Q: The target is the putative DNA-binding transcriptional regulator AlpA from Sphingomonas.

Target sequence: MSKRLVYSYADLREGFGLSRNALDGLVERGEIKAPILLSPRRKAFLVEDVEAFLASRAALRDASDNPARPCA

Starting binder: SSEEEGREIARELLRALFASRGKRRYLERLKAAESREEIRRVRRELLEDLYRMVMESPELSEEIKRDMLEILRYIDKYWDEFAEEFRRQ

This is the structural model for those sequences.
């Protein structure tokens, strides 16, 4: 059970290897929900939005790793 | 203004939380409320929940914790306005 509410840009870079430019591109393409403001000059991502993004990437990895599996 | 900015930041955090899997139950309770007492109870329980999450997150920097606690102060200050707004949606 997650007790965490947000990930900062630094958290995502250090923990997931996602640079600021990569994250901005993901947001622009709609692949991750936009970050929220915590103050006039500080943004962060809701953990649930990051988890949804990671889940979508895990699904793509699983499909790539098992191309012979039947479609459901 | 600085006050208007804080109010808007708080409104948008609430909107995002109410849409989330983890906190949408508070919006459901807010919309189902039939008394001012029930609405006050939602405010109290939501703010206690969020405060605990902020204070029990050792990974968050002190700067982020301060920003989030300030947002909680704005949620409390403008609760009647926000509760009315979200109940209508």
């Amino acid at each position: 059970m997650s007790k965490r509410l947000v990930y900062s840009y630094a958290d995502l870079r250090e923990g997931f290897g996602l640079s600021r430019n990569a994250l901005d591109g993901l947001v622009e393409r709609g692949e991750i929900k936009a970050p929220i403001l915590l103050s006039p000059r500080r943004k962060a991502f809701l953990v649930e939005d990051v988890e949804a993004f990671l889940a979508s990437r895990a699904a793509l990895r699983d499909a790539s790793d098992n191309p012979a599996r039947p479609c459901a | 203004s600085s006050e208007e900015e804080g109010r808007e930041i708080a409104r948008e955090l609430l909107r995002a939380l109410f849409a989330s899997r983890g906190k949408r139950r508070y919006l459901e309770r807010l919309k189902a409320a039939e008394s001012r007492e029930e609405i006050r109870r939602v405010r109290r329980e939501l703010l206690e929940d969020l405060y605990r999450m902020v204070m029990e997150s050792p990974e968050l920097s002190e700067e982020i914790k301060r920003d989030m606690l300030e947002i909680l102060r704005y949620i409390d200050k403008y609760w009647d306005e926000f509760a009315e707004e979200f109940r209508r949606q």

A: Every structure and outcome here is a computed prediction, not a laboratory measurement.

Q: Is R21P/E59D/I71V something I'd regret ordering?

A: Probably; predicted binding gets worse. The binder's loop residue Arg21 packs against target Glu48 and hydrogen-bonds to it through its backbone. Proline, lacking a backbone NH, loses that bond, though binder Ser20 forms another. In helix 4, Val71 still meets target Leu38, but binder Ile64 no longer does. Binder position 59 grazes target Arg4 either way. No single mutation can be blamed, and the starting design remains the reference.

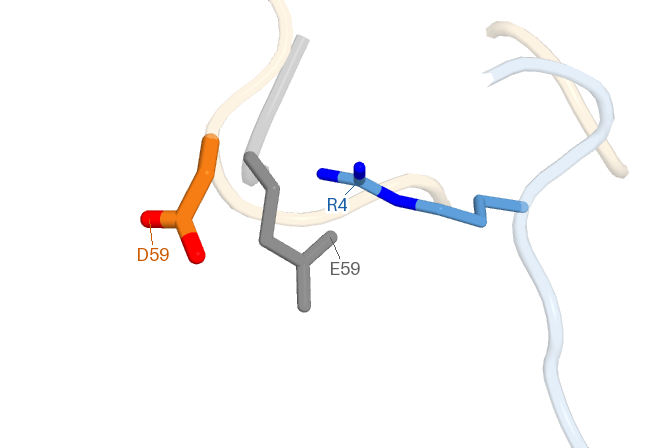
E59D beside target Arg4, with the old side chain gray, the new one orange and target residues blue. Dashes in these pictures mark polar contacts in a single prediction; the text counts only contacts that most of the models share.

Q: Is I9R/R21P/E45D likely to gain or lose affinity?

A: Likely to lose a great deal. The binder's Ile9, in helix 1, lies along the target from Leu37 to Pro40, while its Glu45, in helix 3, has no lasting contact. The variant cannot be placed reliably, so its contacts offer no explanation.

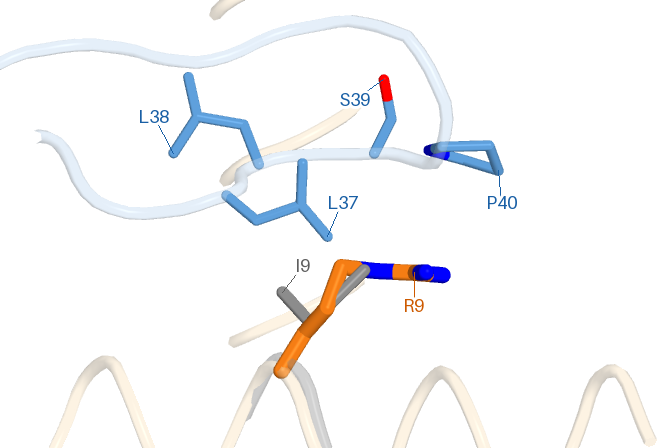
I9R with target Leu37, Leu38, Ser39 and Pro40.

Q: Would dropping I9R/R21P/M68L from the panel mean missing a better binder?

A: Yes; it is predicted to bind better and becomes the reference. Binder Arg9 keeps target Leu37, Leu38 and Ser39, plausibly using its long hydrocarbon stem, but loses Pro40. Leu68, in helix 4, keeps target Leu5 and Leu38 but loses Val6. Pro21 again gives up the bond to target Glu48, and Ser20 makes one. Binder Leu17 and Ser57 gain target Leu46 and Arg4, respectively. Compared with the previous round, M68L may be helping, E45D may have been hurting, or both.

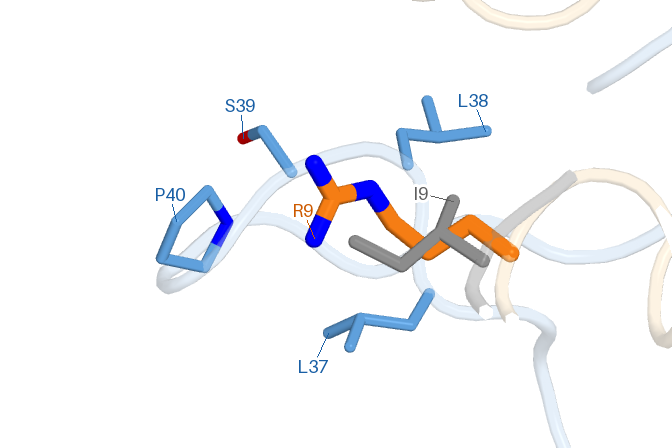
I9R alongside the target stretch from Leu37 to Pro40.

Q: Would I regret ordering A19G/L50Y/L68H?

A: Probably; predicted binding is far worse, with no dependable placement. In the reference, binder Leu50 in helix 3 and Leu68 both pack against target Leu5, and Ala19 brushes target Lys33. Tyrosine adds bulk and histidine adds polarity at a greasy patch, while glycine may loosen helix 1. Any of these could contribute.

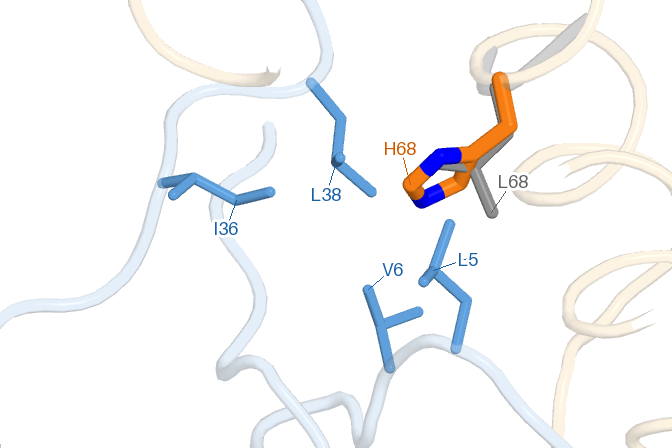
L68H with target Leu5, Val6, Ile36 and Leu38, the variant laid onto the earlier design's pose.

Q: Should K23I gain or lose affinity?

A: It is expected to lose heavily. The binder's loop residue Lys23 only just reaches target Glu48. Isoleucine makes no stable contact, and binder Leu17 loses target Leu46. A positive charge near Glu48 may matter, or the loop may shift, but such small contact changes hardly explain so large a drop.

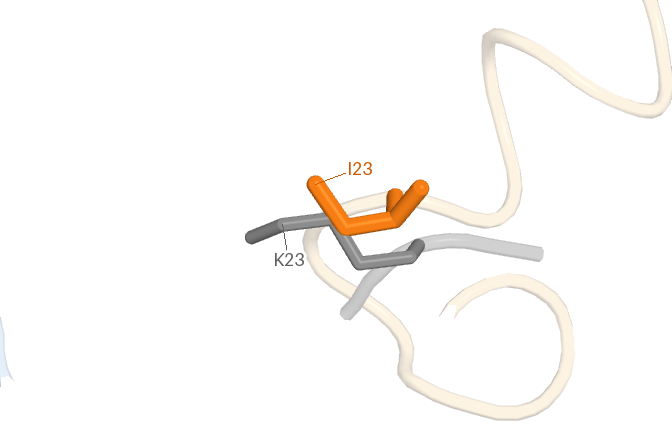
K23I, with no target residue close enough to be drawn.

Q: If I skip R43K/L72F, do I miss a better binder?

A: Yes; predicted binding improves, and both mutations join the reference. Binder Leu72 in helix 4 has no regular partner, whereas the larger Phe72 reaches target Leu5. Position 43 in helix 3 stays out of contact, and binder Ser57 loses its packing against target Arg4. The added hydrophobic contact is the likelier cause, though it is not tested alone.

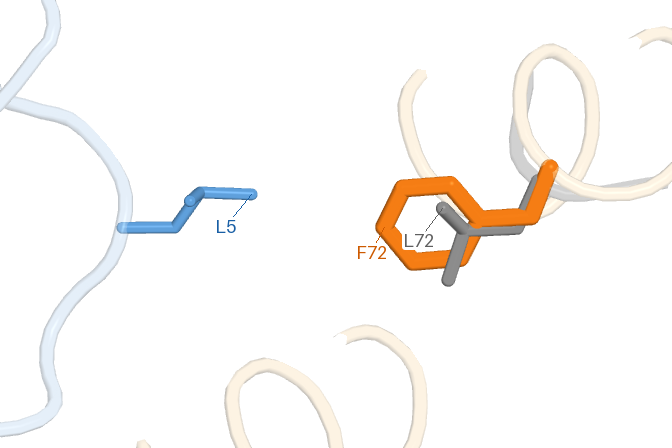
L72F beside target Leu5.

Q: Would L13I/L50Y/I64T be an order to regret?

A: Probably; modelled binding falls sharply, and no convincing complex emerges. In the reference, binder Leu13 in helix 1 skims target Ile36 and Leu46, and Ile64 packs against target Leu38 and Arg42. Threonine would offer that spot less hydrophobic surface. L50Y appears in another poor variant, suggesting crowding near target Leu5, but again it has company.

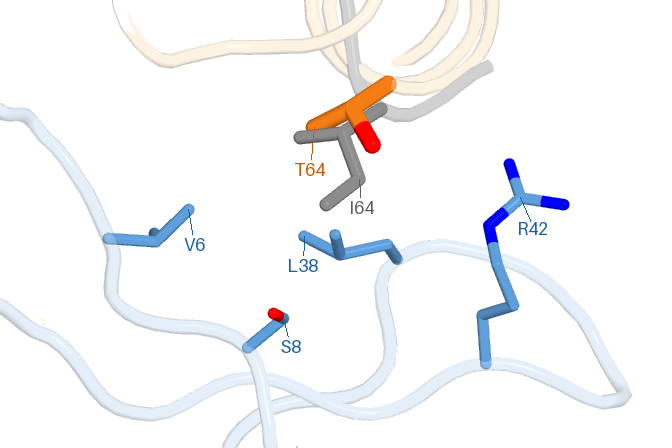
I64T with target Val6, Ser8, Leu38 and Arg42.

Q: Does E59D alone gain or lose affinity?

A: Likely neither; predicted affinity holds, and the reference stays. Both acidic side chains in this binder loop merely graze target Arg4, so their length seems unimportant. That points toward the other mutations for the first round's loss, although the background differs.

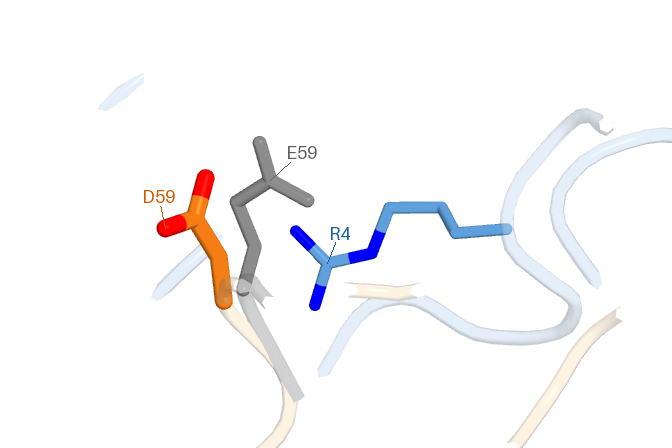
E59D near target Arg4.

Q: I'm tempted to drop R9W/I71A. Would I miss a better binder?

A: No; predicted binding declines steeply. Binder Trp9 hydrogen-bonds to the backbone of target Leu37 and reaches Pro40, but loses Leu38. Ala71 loses Leu38 too, as does binder Asp67, while Leu50 and Met53 lose target Leu5 and Lys3, respectively. The binder's loop from Ser57 to Glu59 gains contacts with the target's N-terminal stretch, including backbone hydrogen bonds. These apparently cannot make up for the lost packing.

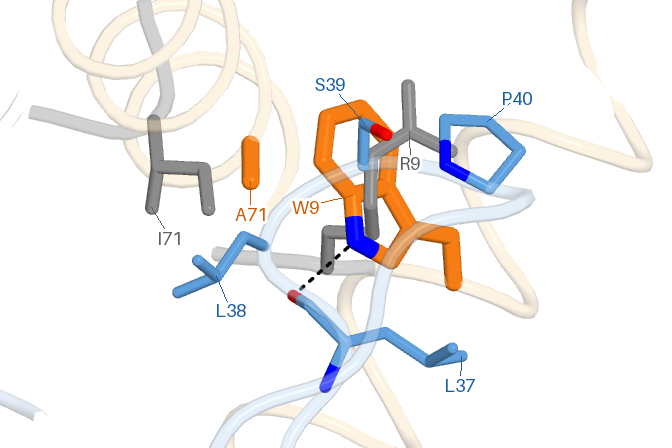
R9W and I71A with target Leu37, Leu38, Ser39 and Pro40.

Q: Would I regret E56D?

A: Not really; predicted binding is about the same, so the reference stands. Binder Glu56 in helix 3 has only a glancing contact with target Lys3. The shorter aspartate loses it, suggesting that it contributes little.

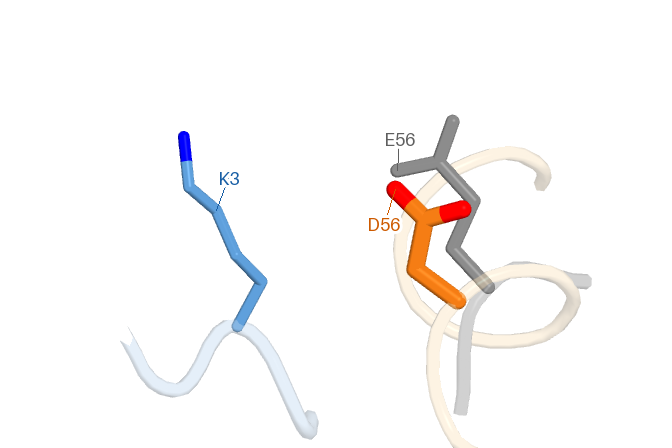
E56D near target Lys3.

Q: Which way should affinity go with L13I/S20P?

A: Down, by the prediction. Binder Ile13 packs more closely against target Ile36, but Pro20 gives up serine's hydrogen bond and packing with target Glu48, bonding through its backbone to target Lys33 instead. Binder Gly22 also loses its backbone bond to Glu48, although Lys23 gains a salt bridge there. Proline may be reshaping the loop, but the two effects cannot be separated.

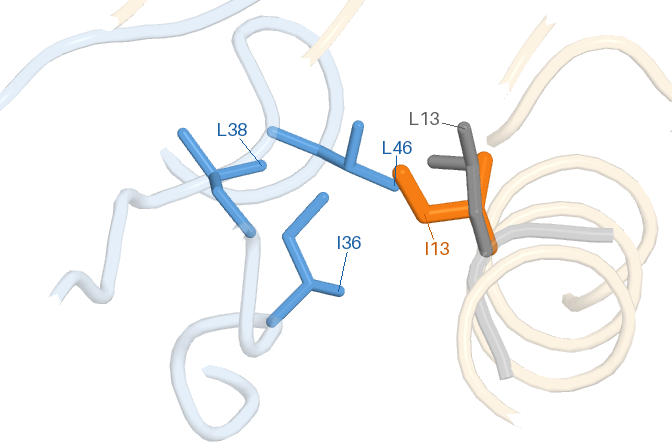
L13I with target Ile36, Leu38 and Leu46.

Q: Would leaving out A16N/L68Q cost me a better binder?

A: No; it is predicted to bind far worse and has no trustworthy pose. In the reference, binder Ala16 in helix 1 rests against target Leu46, and Leu68 against target Leu5 and Leu38. Both mutations bring polar amides to hydrophobic partners, which is probably costly. Histidine and glutamine at 68 both accompany large losses, though neither appears alone.

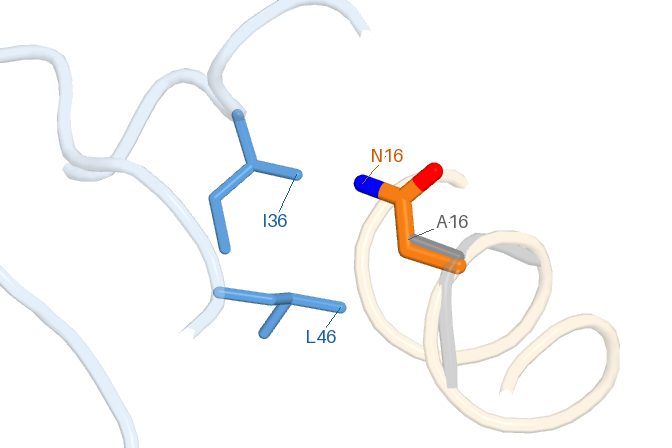
A16N with target Ile36 and Leu46, the variant laid onto the earlier design's pose.

Q: Is S20T something I'd regret ordering?

A: No; it improves predicted binding and becomes the reference. Binder Thr20 keeps serine's packing against target Glu48 but loses the hydrogen bond, so that bond seems dispensable. The extra methyl group might improve the fit or steady the loop, but the contacts do not show why it helps.

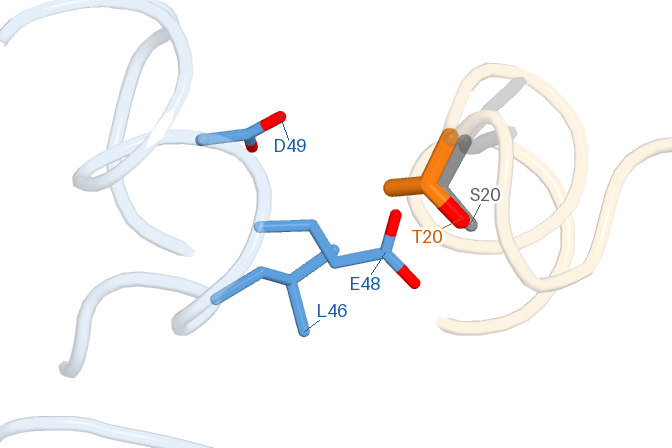
S20T with target Leu46, Glu48 and Asp49.

Q: Is L17F/M53Q/E59Y likely to gain or lose affinity?

A: Likely to lose a lot. Binder Leu17 in helix 1 packs against target Leu46, whereas Phe17 only brushes target Leu5. In helix 3, Gln53 trades methionine's packing on Leu5 for faint contacts from target Ser2 to Leu5. Tyr59 gains packing against target Arg4, but binder Leu68 loses target Leu38. Together, the mutations appear to unsettle the hydrophobic fit.

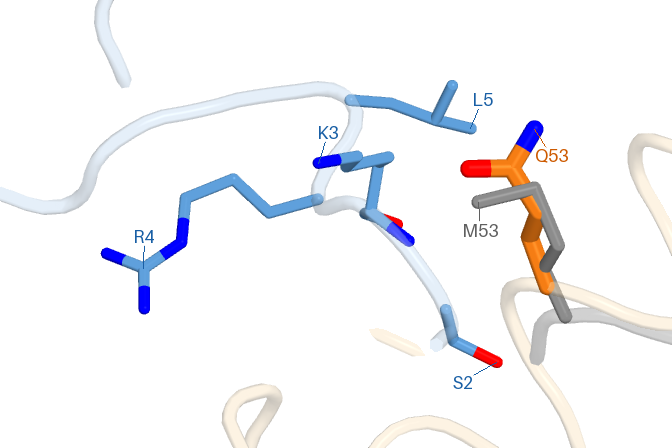
M53Q with target Ser2, Lys3, Arg4 and Leu5, the old binder laid onto the new pose.

Q: Would dropping D67Y mean missing a better binder?

A: No; computed binding is far worse, with no reliable placement. Binder Asp67 in helix 4 packs against target Leu38, hydrogen-bonds to Ser39 and forms a salt bridge with Arg42. Tyrosine removes the charge and adds a bulky ring. This mutation stands alone, so the site seems to need a compact acidic side chain.

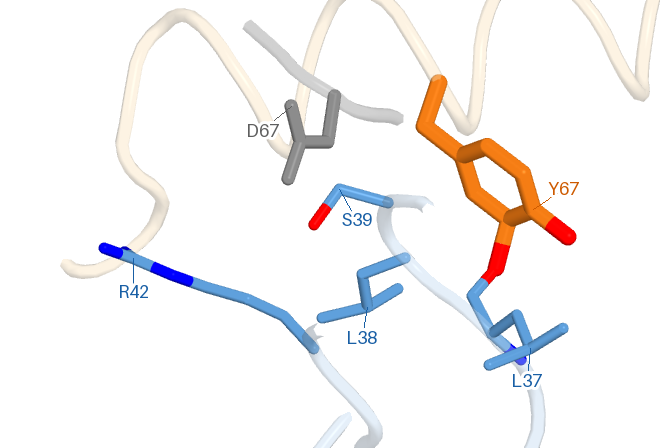
D67Y with target Leu37, Leu38, Ser39 and Arg42.

Q: Would I regret ordering S57L?

A: Probably; predicted binding gets worse. The binder's loop residue Ser57 scarcely meets target Arg4, while leucine packs against both Lys3 and Arg4. The added contact does not explain the loss, though a greasy side chain may suit this charged stretch poorly.

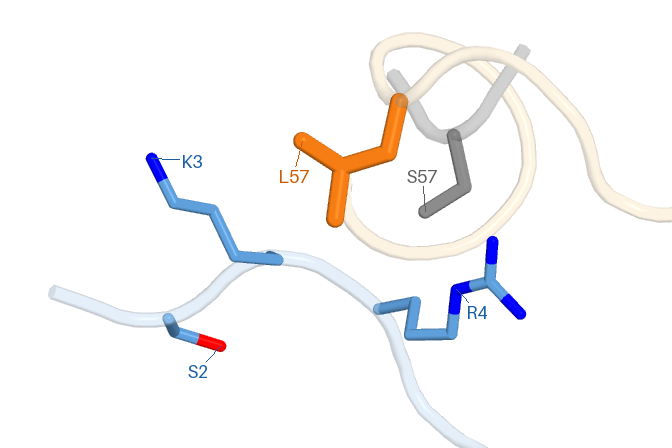
S57L with target Ser2, Lys3 and Arg4.

Q: Which design comes out best overall?

A: The reference carrying I9R/S20T/R21P/R43K/M68L/L72F. It is predicted to bind far better than the start, with a confidently modelled interface.

Final binder: SSEEEGRERARELLRALFATPGKRRYLERLKAAESREEIRRVKRELLEDLYRMVMESPELSEEIKRDLLEIFRYIDKYWDEFAEEFRRQ

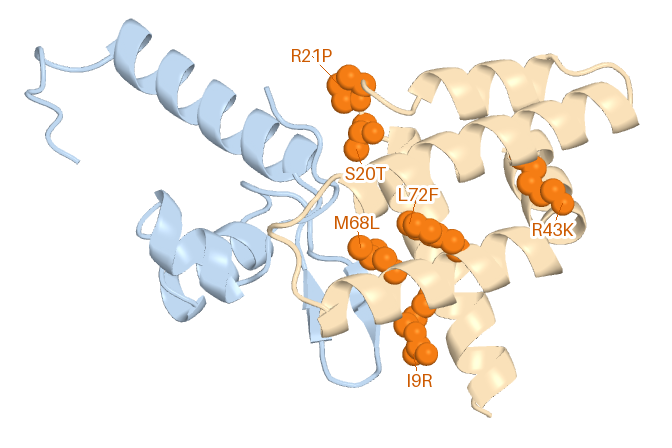
The whole final complex, with the target pale blue, the binder pale orange and side chains that differ from the start as orange spheres.

Q: What does this target want from a binder?

A: The predictions favor hydrophobic cover for target Leu5 and Leu38. Binder Leu50, Met53, Leu68 and Phe72 meet the first, while Ile64, Leu68, Ile71 and the long Arg9 meet the second. Binder Leu13 and Leu17 extend that cover to target Ile36 and Leu46.

They also favor aspartate at binder position 67, facing target Ser39 and Arg42. Near target Glu48, they prefer a binder loop with threonine at 20, the Gly22 backbone hydrogen bond and lysine at 23. Binder positions 56 and 59 tolerate either acidic residue.

The clearest changes to avoid are K23I, D67Y and S57L, each unfavorable alone. Evidence from combined mutations also argues against polar residues at binder positions 16, 53, 64 and 68, aromatic rings at 9, 17 and 50, proline at 20, and smaller side chains at 71.